**Supplementary Note: Successive changes to a nanobody modelled on the Cro/C1-type HTH DNA-binding domain-containing protein**

Phe22 is the most distinctive residue of the modelled site: an aromatic side chain on a helical face of the target, the Cro/C1-type HTH DNA-binding domain-containing protein. Around it lie nonpolar residues (Val17, Ala18, Ile21, Ile25, Ile82), the basic residues Lys14, Lys24 and Lys81, and an acidic stretch containing Asp89, Glu90 and Glu93. The sequence shown may be one domain of a longer protein.

Target sequence: MDGMDIKIAISLNKLLVASKIFKKIDDKLDPIATSYNKIALDADIRKATVSDTFNSKSIPRSTTLILIVEAMGYKLYDFAKIYDSITNDEILEFEKSITKH

The binder is a nanobody, numbered sequentially along the chain shown. In the starting model, Leu33 of CDR1 and Thr50 and Leu58 of CDR2 contact Phe22. Ser28, Ser29 and Asn30 of CDR1 face Glu93, while CDR3 brings Leu107 and Tyr108 to Val17 and Glu110 to Lys24.

Starting binder sequence: QVQLQESGGGLVQAGGSLRLSCAASGSSSNYILMGWYRQAPGKEREFVATILGSYITLYADSVKGRFTISRDNAKNTVYLQMNSLKPEDTAVYYCAVALLRTGGAELYKEYWGQGTQVTVSS

The predicted pose of the binder on its target:
Amino acid sequence: MDGMDIKIAISLNKLLVASKIFKKIDDKLDPIATSYNKIALDADIRKATVSDTFNSKSIPRSTTLILIVEAMGYKLYDFAKIYDSITNDEILEFEKSITKH
Amino acid sequence: QVQLQESGGGLVQAGGSLRLSCAASGSSSNYILMGWYRQAPGKEREFVATILGSYITLYADSVKGRFTISRDNAKNTVYLQMNSLKPEDTAVYYCAVALLRTGGAELYKEYWGQGTQVTVSS
Repeated sequence: MDGMDIKIAISLNKLLVASKIFKKIDDKLDPIATSYNKIALDADIRKATVSDTFNSKSIPRSTTLILIVEAMGYKLYDFAKIYDSITNDEILEFEKSITKH
Repeated sequence: QVQLQESGGGLVQAGGSLRLSCAASGSSSNYILMGWYRQAPGKEREFVATILGSYITLYADSVKGRFTISRDNAKNTVYLQMNSLKPEDTAVYYCAVALLRTGGAELYKEYWGQGTQVTVSS
């Protein structure tokens, strides 16, 4: 596991933050999920599964990942572009944030 | 601690072009969105454009087709190419970034530049 769980978590958190900011800019983007609760509802999965995925506590199945991405209003292609852009510095910074209790 | 330095503003005639740059510096590497806002005298600050990564963009309707946002992640720098400028584009342009934060109450932190003046004469 070459930091895939961390890269997935970073990528999903970036998409979520972008969705939150996009919705602030244009309030009419209401169908886009901007919370764990709304993602879980729209994806028909448990909130705990969403939370664990975003916090790198578990590795999602491919179907779960796709459903989460789509619930936020993105395509799998959008996730992949962000995932491929994640740098080692970003991984290290994220790891520091989750290891501080 | 993120510091933002805008450059490239100035005076230009209507129909002209300007390119704004904003370089981000600091100890953080988890930039999510880099973008531009503007504020004309006596008006509220308004959104102009933002970019996620290097390819997902959102523009205000008033600038679509005329402005292009781009980003150099290696330099942590965002650019705004402003073409076909109108007097209505006159404003102080502010660079803004959203930095990913985890483990706290806020998922992200926004940082703002000091602004650069763009003046478009008719």

Structures and binding effects alike are computed, by modelling each interface and scoring it, and none is measured. Each mutant is compared with the reference, the best design at that point, which is at first the starting binder.

1. The first mutant carries Leu33Gln in CDR1. In the reference, Leu33 lies against target residues Ala18, Ile21 and Phe22. Predicted affinity is lower, and the reference stays unchanged. Gln33 makes only slight contact with Phe22 and Ile25, and the binder adopts a different pose. A likely reason is polarity: glutamine is a poorer match than leucine for a nonpolar surface.

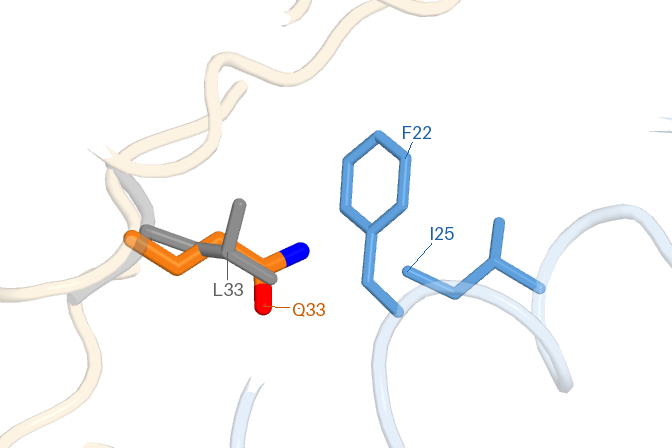
Leu33Gln, with the old side chain in gray, the new one in orange and target residues Phe22 and Ile25 in blue. Throughout, dashed lines are the polar contacts of just the one model drawn; some don't hold up in repeat predictions, and the text doesn't count them.

2. The next mutant combines Ser29Gly in CDR1 with Leu58Met in CDR2. Ser29 hydrogen-bonds to target Glu93 through both its backbone and its side chain, and Leu58 rests on Phe22 and Ile25. The pair is predicted to bind neither better nor worse to any clear degree, so the reference is kept. Gly29 has only a marginal contact with Glu90, whereas Met58 keeps Phe22 and Ile25 and adds Asp26. Elsewhere, Tyr55 gains Asp78 and Ile56 gains Phe22, while Asn30 loses its backbone hydrogen bond to Glu93 and its packing there. Gains and losses may offset each other, but the two changes cannot be separated.

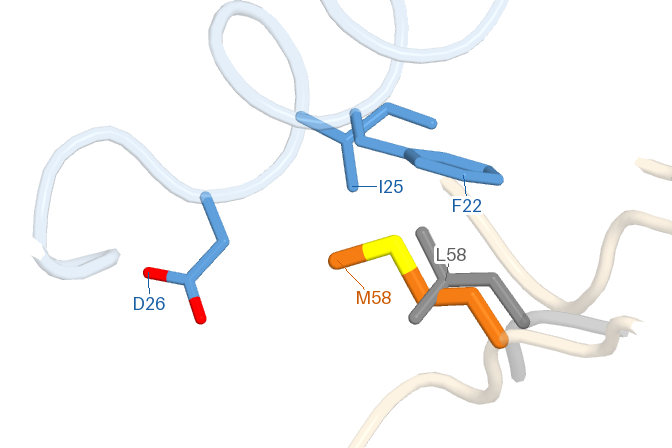
Leu58Met, shown with target residues Phe22, Ile25 and Asp26.

3. Tyr108Lys alters CDR3. The tyrosine sits against target residues Val17 and Ile21 and hydrogen-bonds to Lys24. In silico, this mutant performs on a par with the reference, which is not replaced. Lys108 retains contact with Ile21 alone, in a different pose. Placing a positive charge near Lys24 would not be expected to help, yet the prediction shows no clear penalty; the changed pose may be part of the explanation.

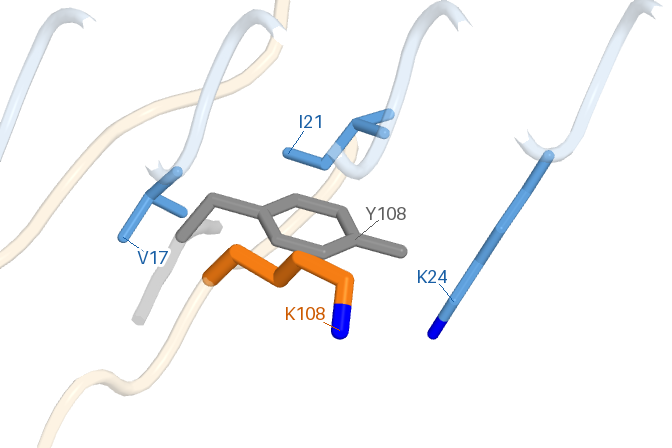
Tyr108Lys, with the old binder laid onto the new pose and target residues Val17, Ile21 and Lys24.

4. Two CDR2 changes come together in Leu52Tyr/Tyr55Leu. Leu52 contacts target residues Ala18 and Ile82, and Tyr55 lies against Lys81. The mutant underperforms by a wide margin in silico, and the reference remains in place. The model gives no reliable placement of the binder, so new contacts cannot be described. Tyrosine's greater bulk at position 52 may be hard to accommodate, but the loss cannot be assigned to either change alone.

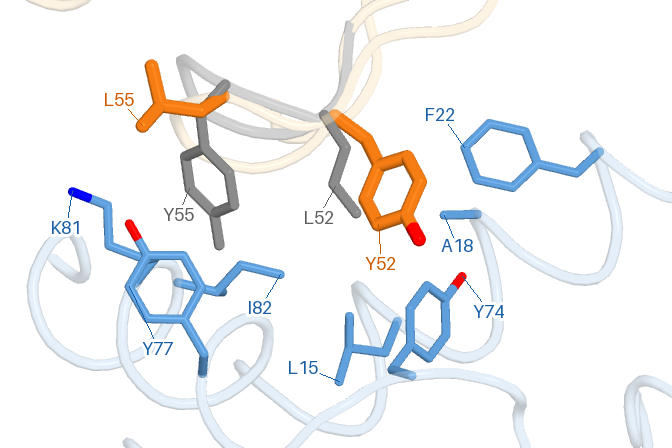
Leu52Tyr/Tyr55Leu, laid onto the earlier pose, with target residues Leu15, Ala18, Phe22, Tyr74, Tyr77, Lys81 and Ile82.

5. Ile32Arg places a charged side chain in CDR1. Ile32 touches target residues Lys14 and Val17. The modelled interaction becomes much weaker, and the change is not carried forward. Again the predicted pose is too uncertain for contacts to be read. The probable difficulty is charge: arginine would bring a second positive group towards Lys14 and has little to offer nonpolar Val17.

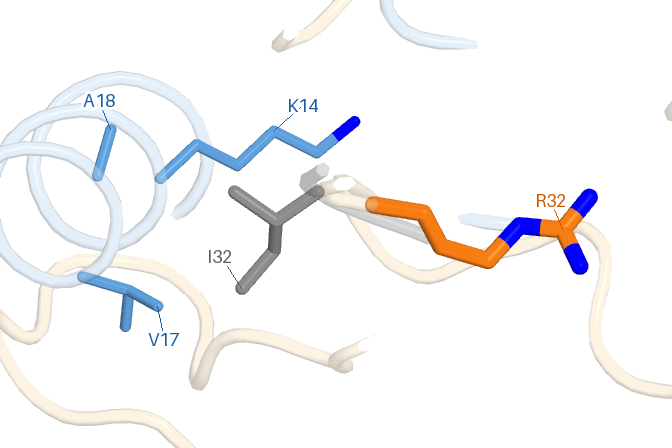
Ile32Arg, laid onto the earlier pose, with target residues Lys14, Val17 and Ala18.

6. At the edge of CDR1, Ser28Tyr replaces a small polar residue with a large aromatic one. Ser28 hydrogen-bonds to target Glu93. Predicted affinity is essentially unchanged, and the reference stands. Tyr28 lies against Glu93 without the hydrogen bond, and Tyr55 gains contact with Asp78. The larger contact surface may compensate for the lost polar interaction.

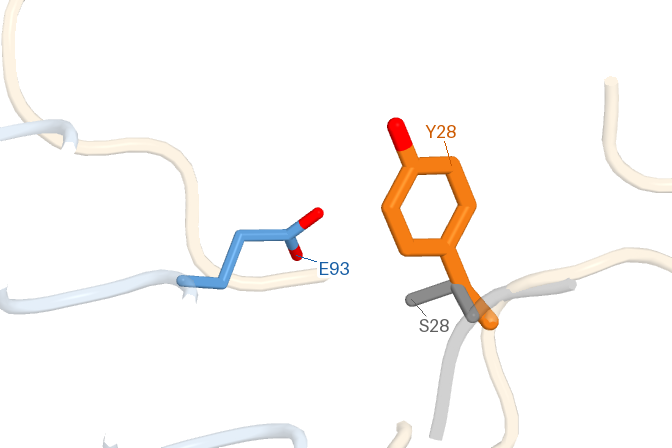
Ser28Tyr, with the old binder laid onto the new pose and target residue Glu93.

7. Thr50Ile/Leu100Asn pairs a change in CDR2 with one in CDR3. Thr50 touches target Phe22, and Leu100 touches Asn13. The mutant is predicted to bind far worse, leaving the reference as it was. No dependable pose emerges, so neither new side chain can be placed. Asparagine gives up the nonpolar surface of Leu100, which may contribute, but the pair does not show which change matters.

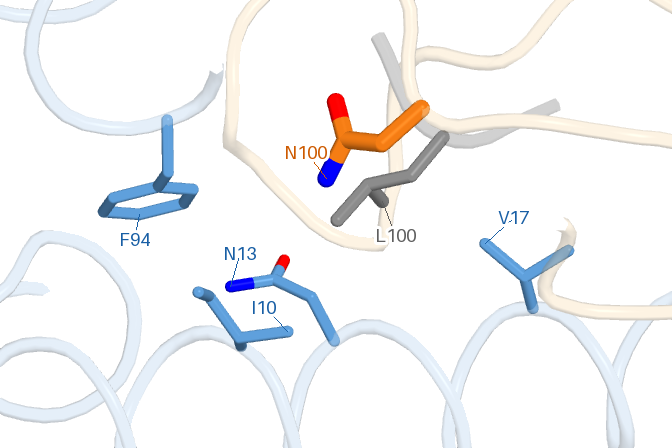
Leu100Asn, laid onto the earlier pose, with target residues Ile10, Asn13, Val17 and Phe94.

8. Ile32Val returns to the CDR1 position beside target residues Lys14 and Val17. The modelled interface improves, and this mutant becomes the new reference. Val32 keeps both contacts, while Ile56 in CDR2 additionally reaches Phe22. Valine is nonpolar like isoleucine but slightly smaller, which may allow a better fit; the contacts alone do not fully account for the gain.

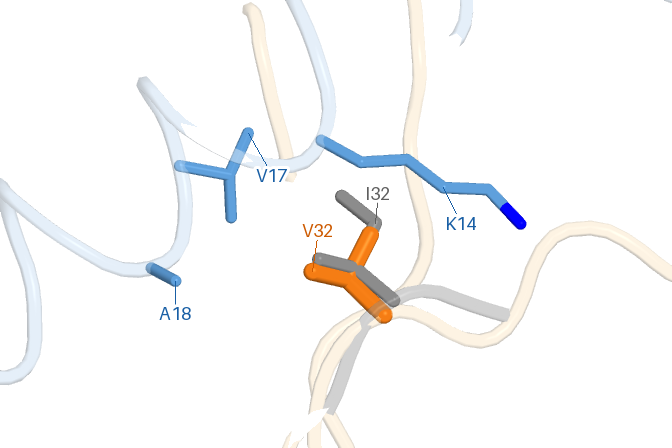
Ile32Val, shown with target residues Lys14, Val17 and Ala18.

9. Ser29Asp is made on the reference that now contains Val32. Ser29 still forms backbone and side-chain hydrogen bonds to target Glu93. Predicted affinity shows no clear shift, and Ser29 is retained. Asp29 loses both bonds and comes close to Asp89, which carries the same charge. Neither feature looks favorable, so this edge position may simply weigh little in the prediction.

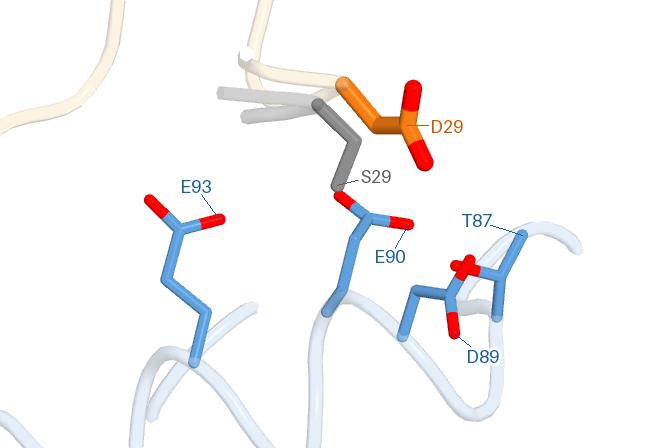
Ser29Asp, shown with target residues Thr87, Asp89, Glu90 and Glu93.

10. Ser28Arg introduces a positive charge where Ser28 hydrogen-bonds to target Glu93. The mutant neither outperforms nor underperforms the reference clearly in silico, and it is not adopted. Arg28 forms a salt bridge with Glu93, as their opposite charges would suggest. Replacing one polar interaction with another may bring little net benefit here.

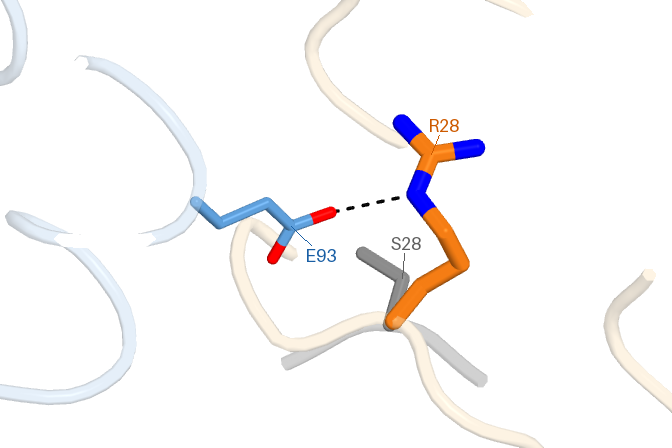
Ser28Arg, shown with target residue Glu93.

11. Ser29Arg brings the same kind of side chain to the neighboring position, where the serine bonds to target Glu93 through backbone and side chain. The modelled interface holds level, and the reference does not change. Arg29 lies against Asp89 and keeps the backbone hydrogen bond to Glu93. The side chain of Asn30 gains a hydrogen bond to the backbone of Glu90, but Ser28 loses its bond to Glu93. This exchange of contacts is consistent with the flat result.

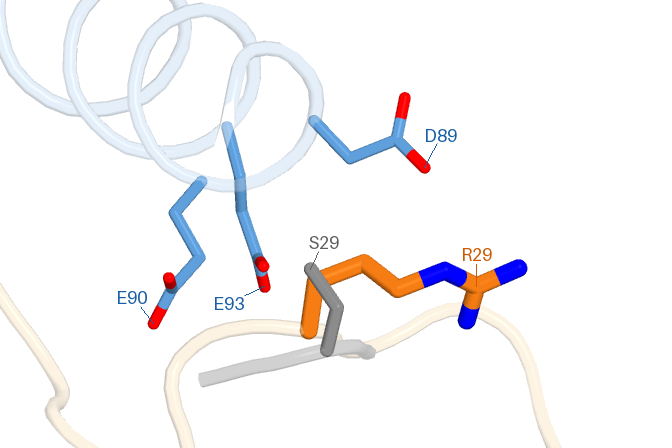
Ser29Arg, shown with target residues Asp89, Glu90 and Glu93.

12. Ser29Met/Thr102Ile joins CDR1 and CDR3 changes. Ser29 has its two hydrogen bonds to target Glu93; Thr102 contacts Phe94 and hydrogen-bonds to Ser97. Predicted affinity is much the same, so neither change is carried forward. Met29 has no lasting contact with the target, whereas Ile102 touches Ile10, Asn13, Lys14 and Phe94. The pose shifts: Asn30 gains Lys81 and Ile82, and Val32 exchanges Lys14 for Leu15, while Ser28 and Asn30 lose hydrogen bonds to Glu93. Added nonpolar contact may balance lost polar contact, although the pair leaves the individual effects unknown.

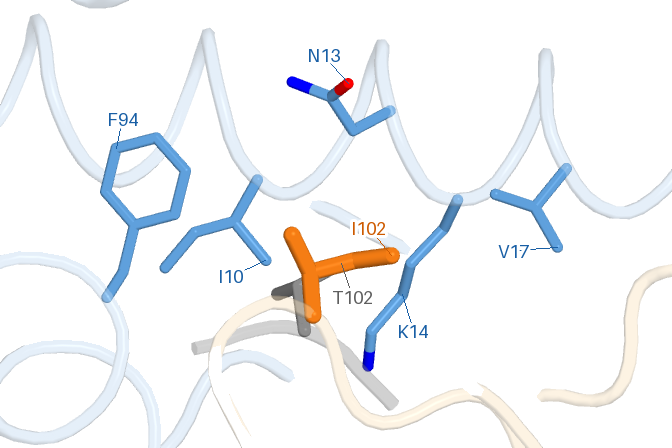
Thr102Ile, with the old binder laid onto the new pose and target residues Ile10, Asn13, Lys14, Val17 and Phe94.

13. Ser29Asn substitutes a somewhat larger polar residue for the serine that bonds to target Glu93. No meaningful difference in binding is predicted, and the reference persists. Asn29 makes only faint contact with Glu90 and Glu93. The hydrogen bonds of Ser29 therefore seem to carry little weight in the prediction.

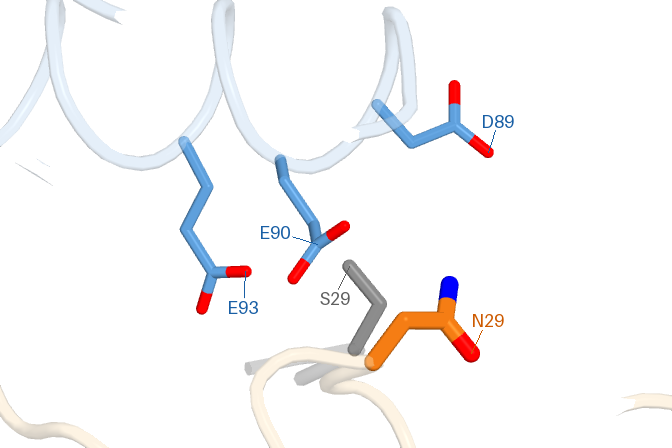
Ser29Asn, shown with target residues Asp89, Glu90 and Glu93.

14. Leu52His/Gly53Glu changes two adjacent CDR2 residues. Leu52 lies against target residues Ala18 and Ile82, while Gly53 has no stable contact. The mutant outperforms the reference in silico and replaces it. His52 keeps both nonpolar contacts and adds a side-chain hydrogen bond to the backbone of Lys14. Glu53 forms a salt bridge with Lys14, hydrogen-bonds to Ser85 and touches Ile82. Around them, Ser28 moves from Glu93 to Asp89, and Asn30 exchanges its Glu93 bond for a side-chain bond to the backbone of Ser85 and a backbone bond to Glu90. The opposite charges of Glu53 and Lys14 offer a plausible reason, but the gain belongs to the pair.

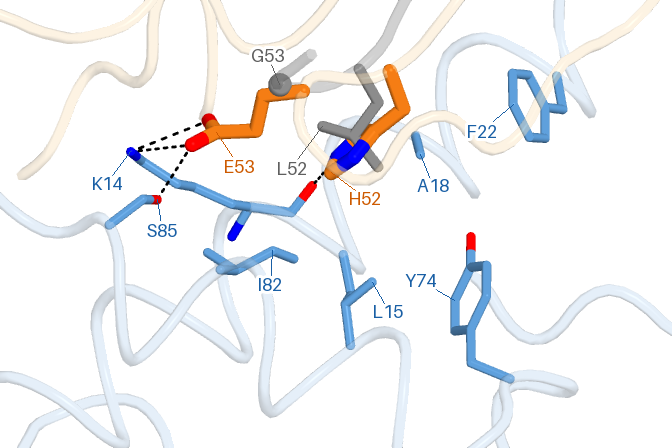
Leu52His/Gly53Glu, shown with target residues Lys14, Leu15, Ala18, Phe22, Tyr74, Ile82 and Ser85.

15. On this new reference, Leu58Tyr alters the CDR2 residue that rests on target Phe22 and Ile25. Predicted affinity stays level, and Leu58 is retained. Tyr58 preserves both contacts, reaches Leu29 and hydrogen-bonds to Asp26. The additional contacts bring no clear predicted advantage, and the model does not show why.

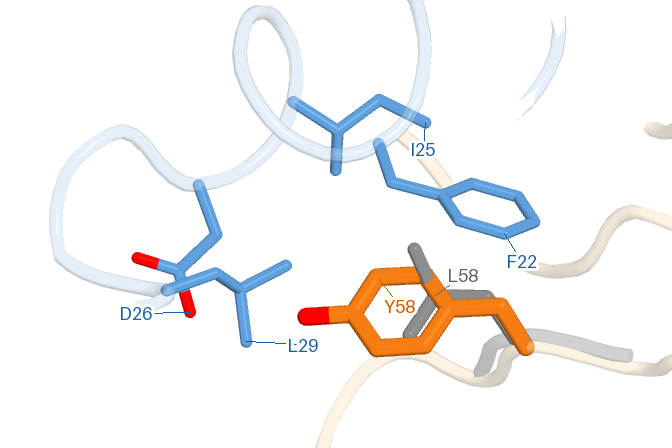
Leu58Tyr, shown with target residues Phe22, Ile25, Asp26 and Leu29.

16. Ser54Glu enlarges and charges another CDR2 residue. Ser54 makes a backbone hydrogen bond to target Lys81 and lies against Lys81 and Ile82. The modelled interface deteriorates sharply, and the change is dropped. Glu54 has no persistent contact, despite the positive charge of Lys81. Ser28 returns to Glu93, and Asn30 loses its bonds to Ser85 and Glu90. The larger side chain may not fit where serine does.

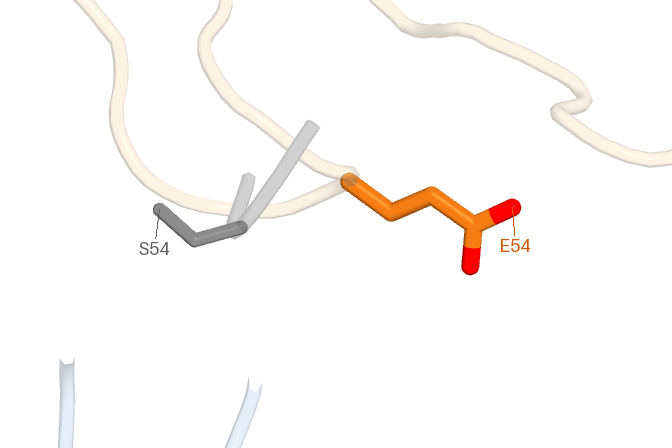
Ser54Glu, with the old binder laid onto the new pose and no target residue close enough to be drawn.

17. Tyr108Met revisits CDR3. In the current reference, Tyr108 contacts target residues Val17 and Ile21 but no longer hydrogen-bonds to Lys24. The mutant is predicted to bind much worse, so the tyrosine stays. Met108 touches the same two residues, but Glu110 loses its salt bridge with Lys24. Loss of that charge pairing is a possible cause; the direct contacts at position 108 do not explain the drop.

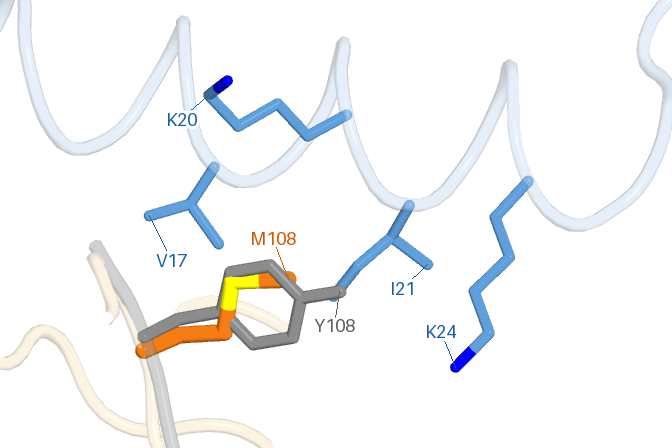
Tyr108Met, shown with target residues Val17, Lys20, Ile21 and Lys24.

18. Ser28Phe/Ala105Leu combines a CDR1 change with one in CDR3. Ser28 now lies against target Asp89, and Ala105 has no stable contact. The modelled interaction becomes far weaker, and the reference is retained. Phe28 only grazes Glu93, and Leu105 remains without a lasting contact. Ser29 loses Glu90, Asn30 loses its bonds to Ser85 and Glu90, and Glu53 comes close to Glu90. That approach of like charges may contribute, but the effects of the two changes are not separated.

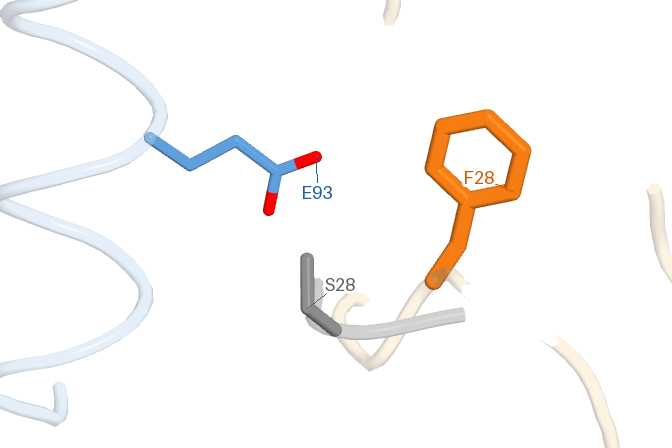
Ser28Phe, with the old binder laid onto the new pose and target residue Glu93.

The best design overall is the reference established by Leu52His/Gly53Glu, which also carries Ile32Val. Its predicted affinity is far higher than that of the starting binder, and its modelled interface is confident.

Final binder sequence: QVQLQESGGGLVQAGGSLRLSCAASGSSSNYVLMGWYRQAPGKEREFVATIHESYITLYADSVKGRFTISRDNAKNTVYLQMNSLKPEDTAVYYCAVALLRTGGAELYKEYWGQGTQVTVSS

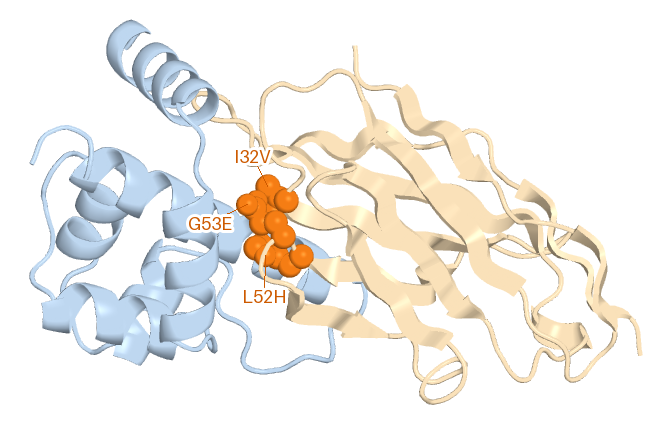
The whole final complex, with the target in pale blue, the binder in pale orange and the side chains that differ from the start as orange spheres.

**What this target wants from a binder**

The predictions favor a nonpolar center bordered by well-placed polar and charged contacts. At position 33, leucine suits the surface formed by Ala18, Ile21 and Phe22 better than glutamine. At position 32, beside Lys14 and Val17, compact valine is preferred to isoleucine, and arginine is strongly disfavored. Position 58 is more permissive: leucine and tyrosine perform alike against Phe22 and Ile25, as does methionine when tested with Ser29Gly.

In CDR2, the predictions favor histidine at 52 together with glutamate at 53, where the pair engages Lys14, Ser85 and the nonpolar surface nearby. The separate contributions remain unknown. Acidity is not helpful everywhere in this loop: small Ser54 is strongly preferred to glutamate near Lys81.

In CDR3, Tyr108 is the safer choice. Lysine matches it in the starting background, but methionine is much worse in the later one, where the Glu110–Lys24 salt bridge is also lost. Keeping that salt bridge looks prudent, though Glu110 itself is never changed.

Polar contacts at the acidic edge offer less than they suggest. No change at position 29 clearly alters the prediction, and tyrosine or arginine at 28 gives no clear gain. The predictions advise against the combinations Leu52Tyr/Tyr55Leu, Thr50Ile/Leu100Asn and Ser28Phe/Ala105Leu, without showing which member of each pair is responsible.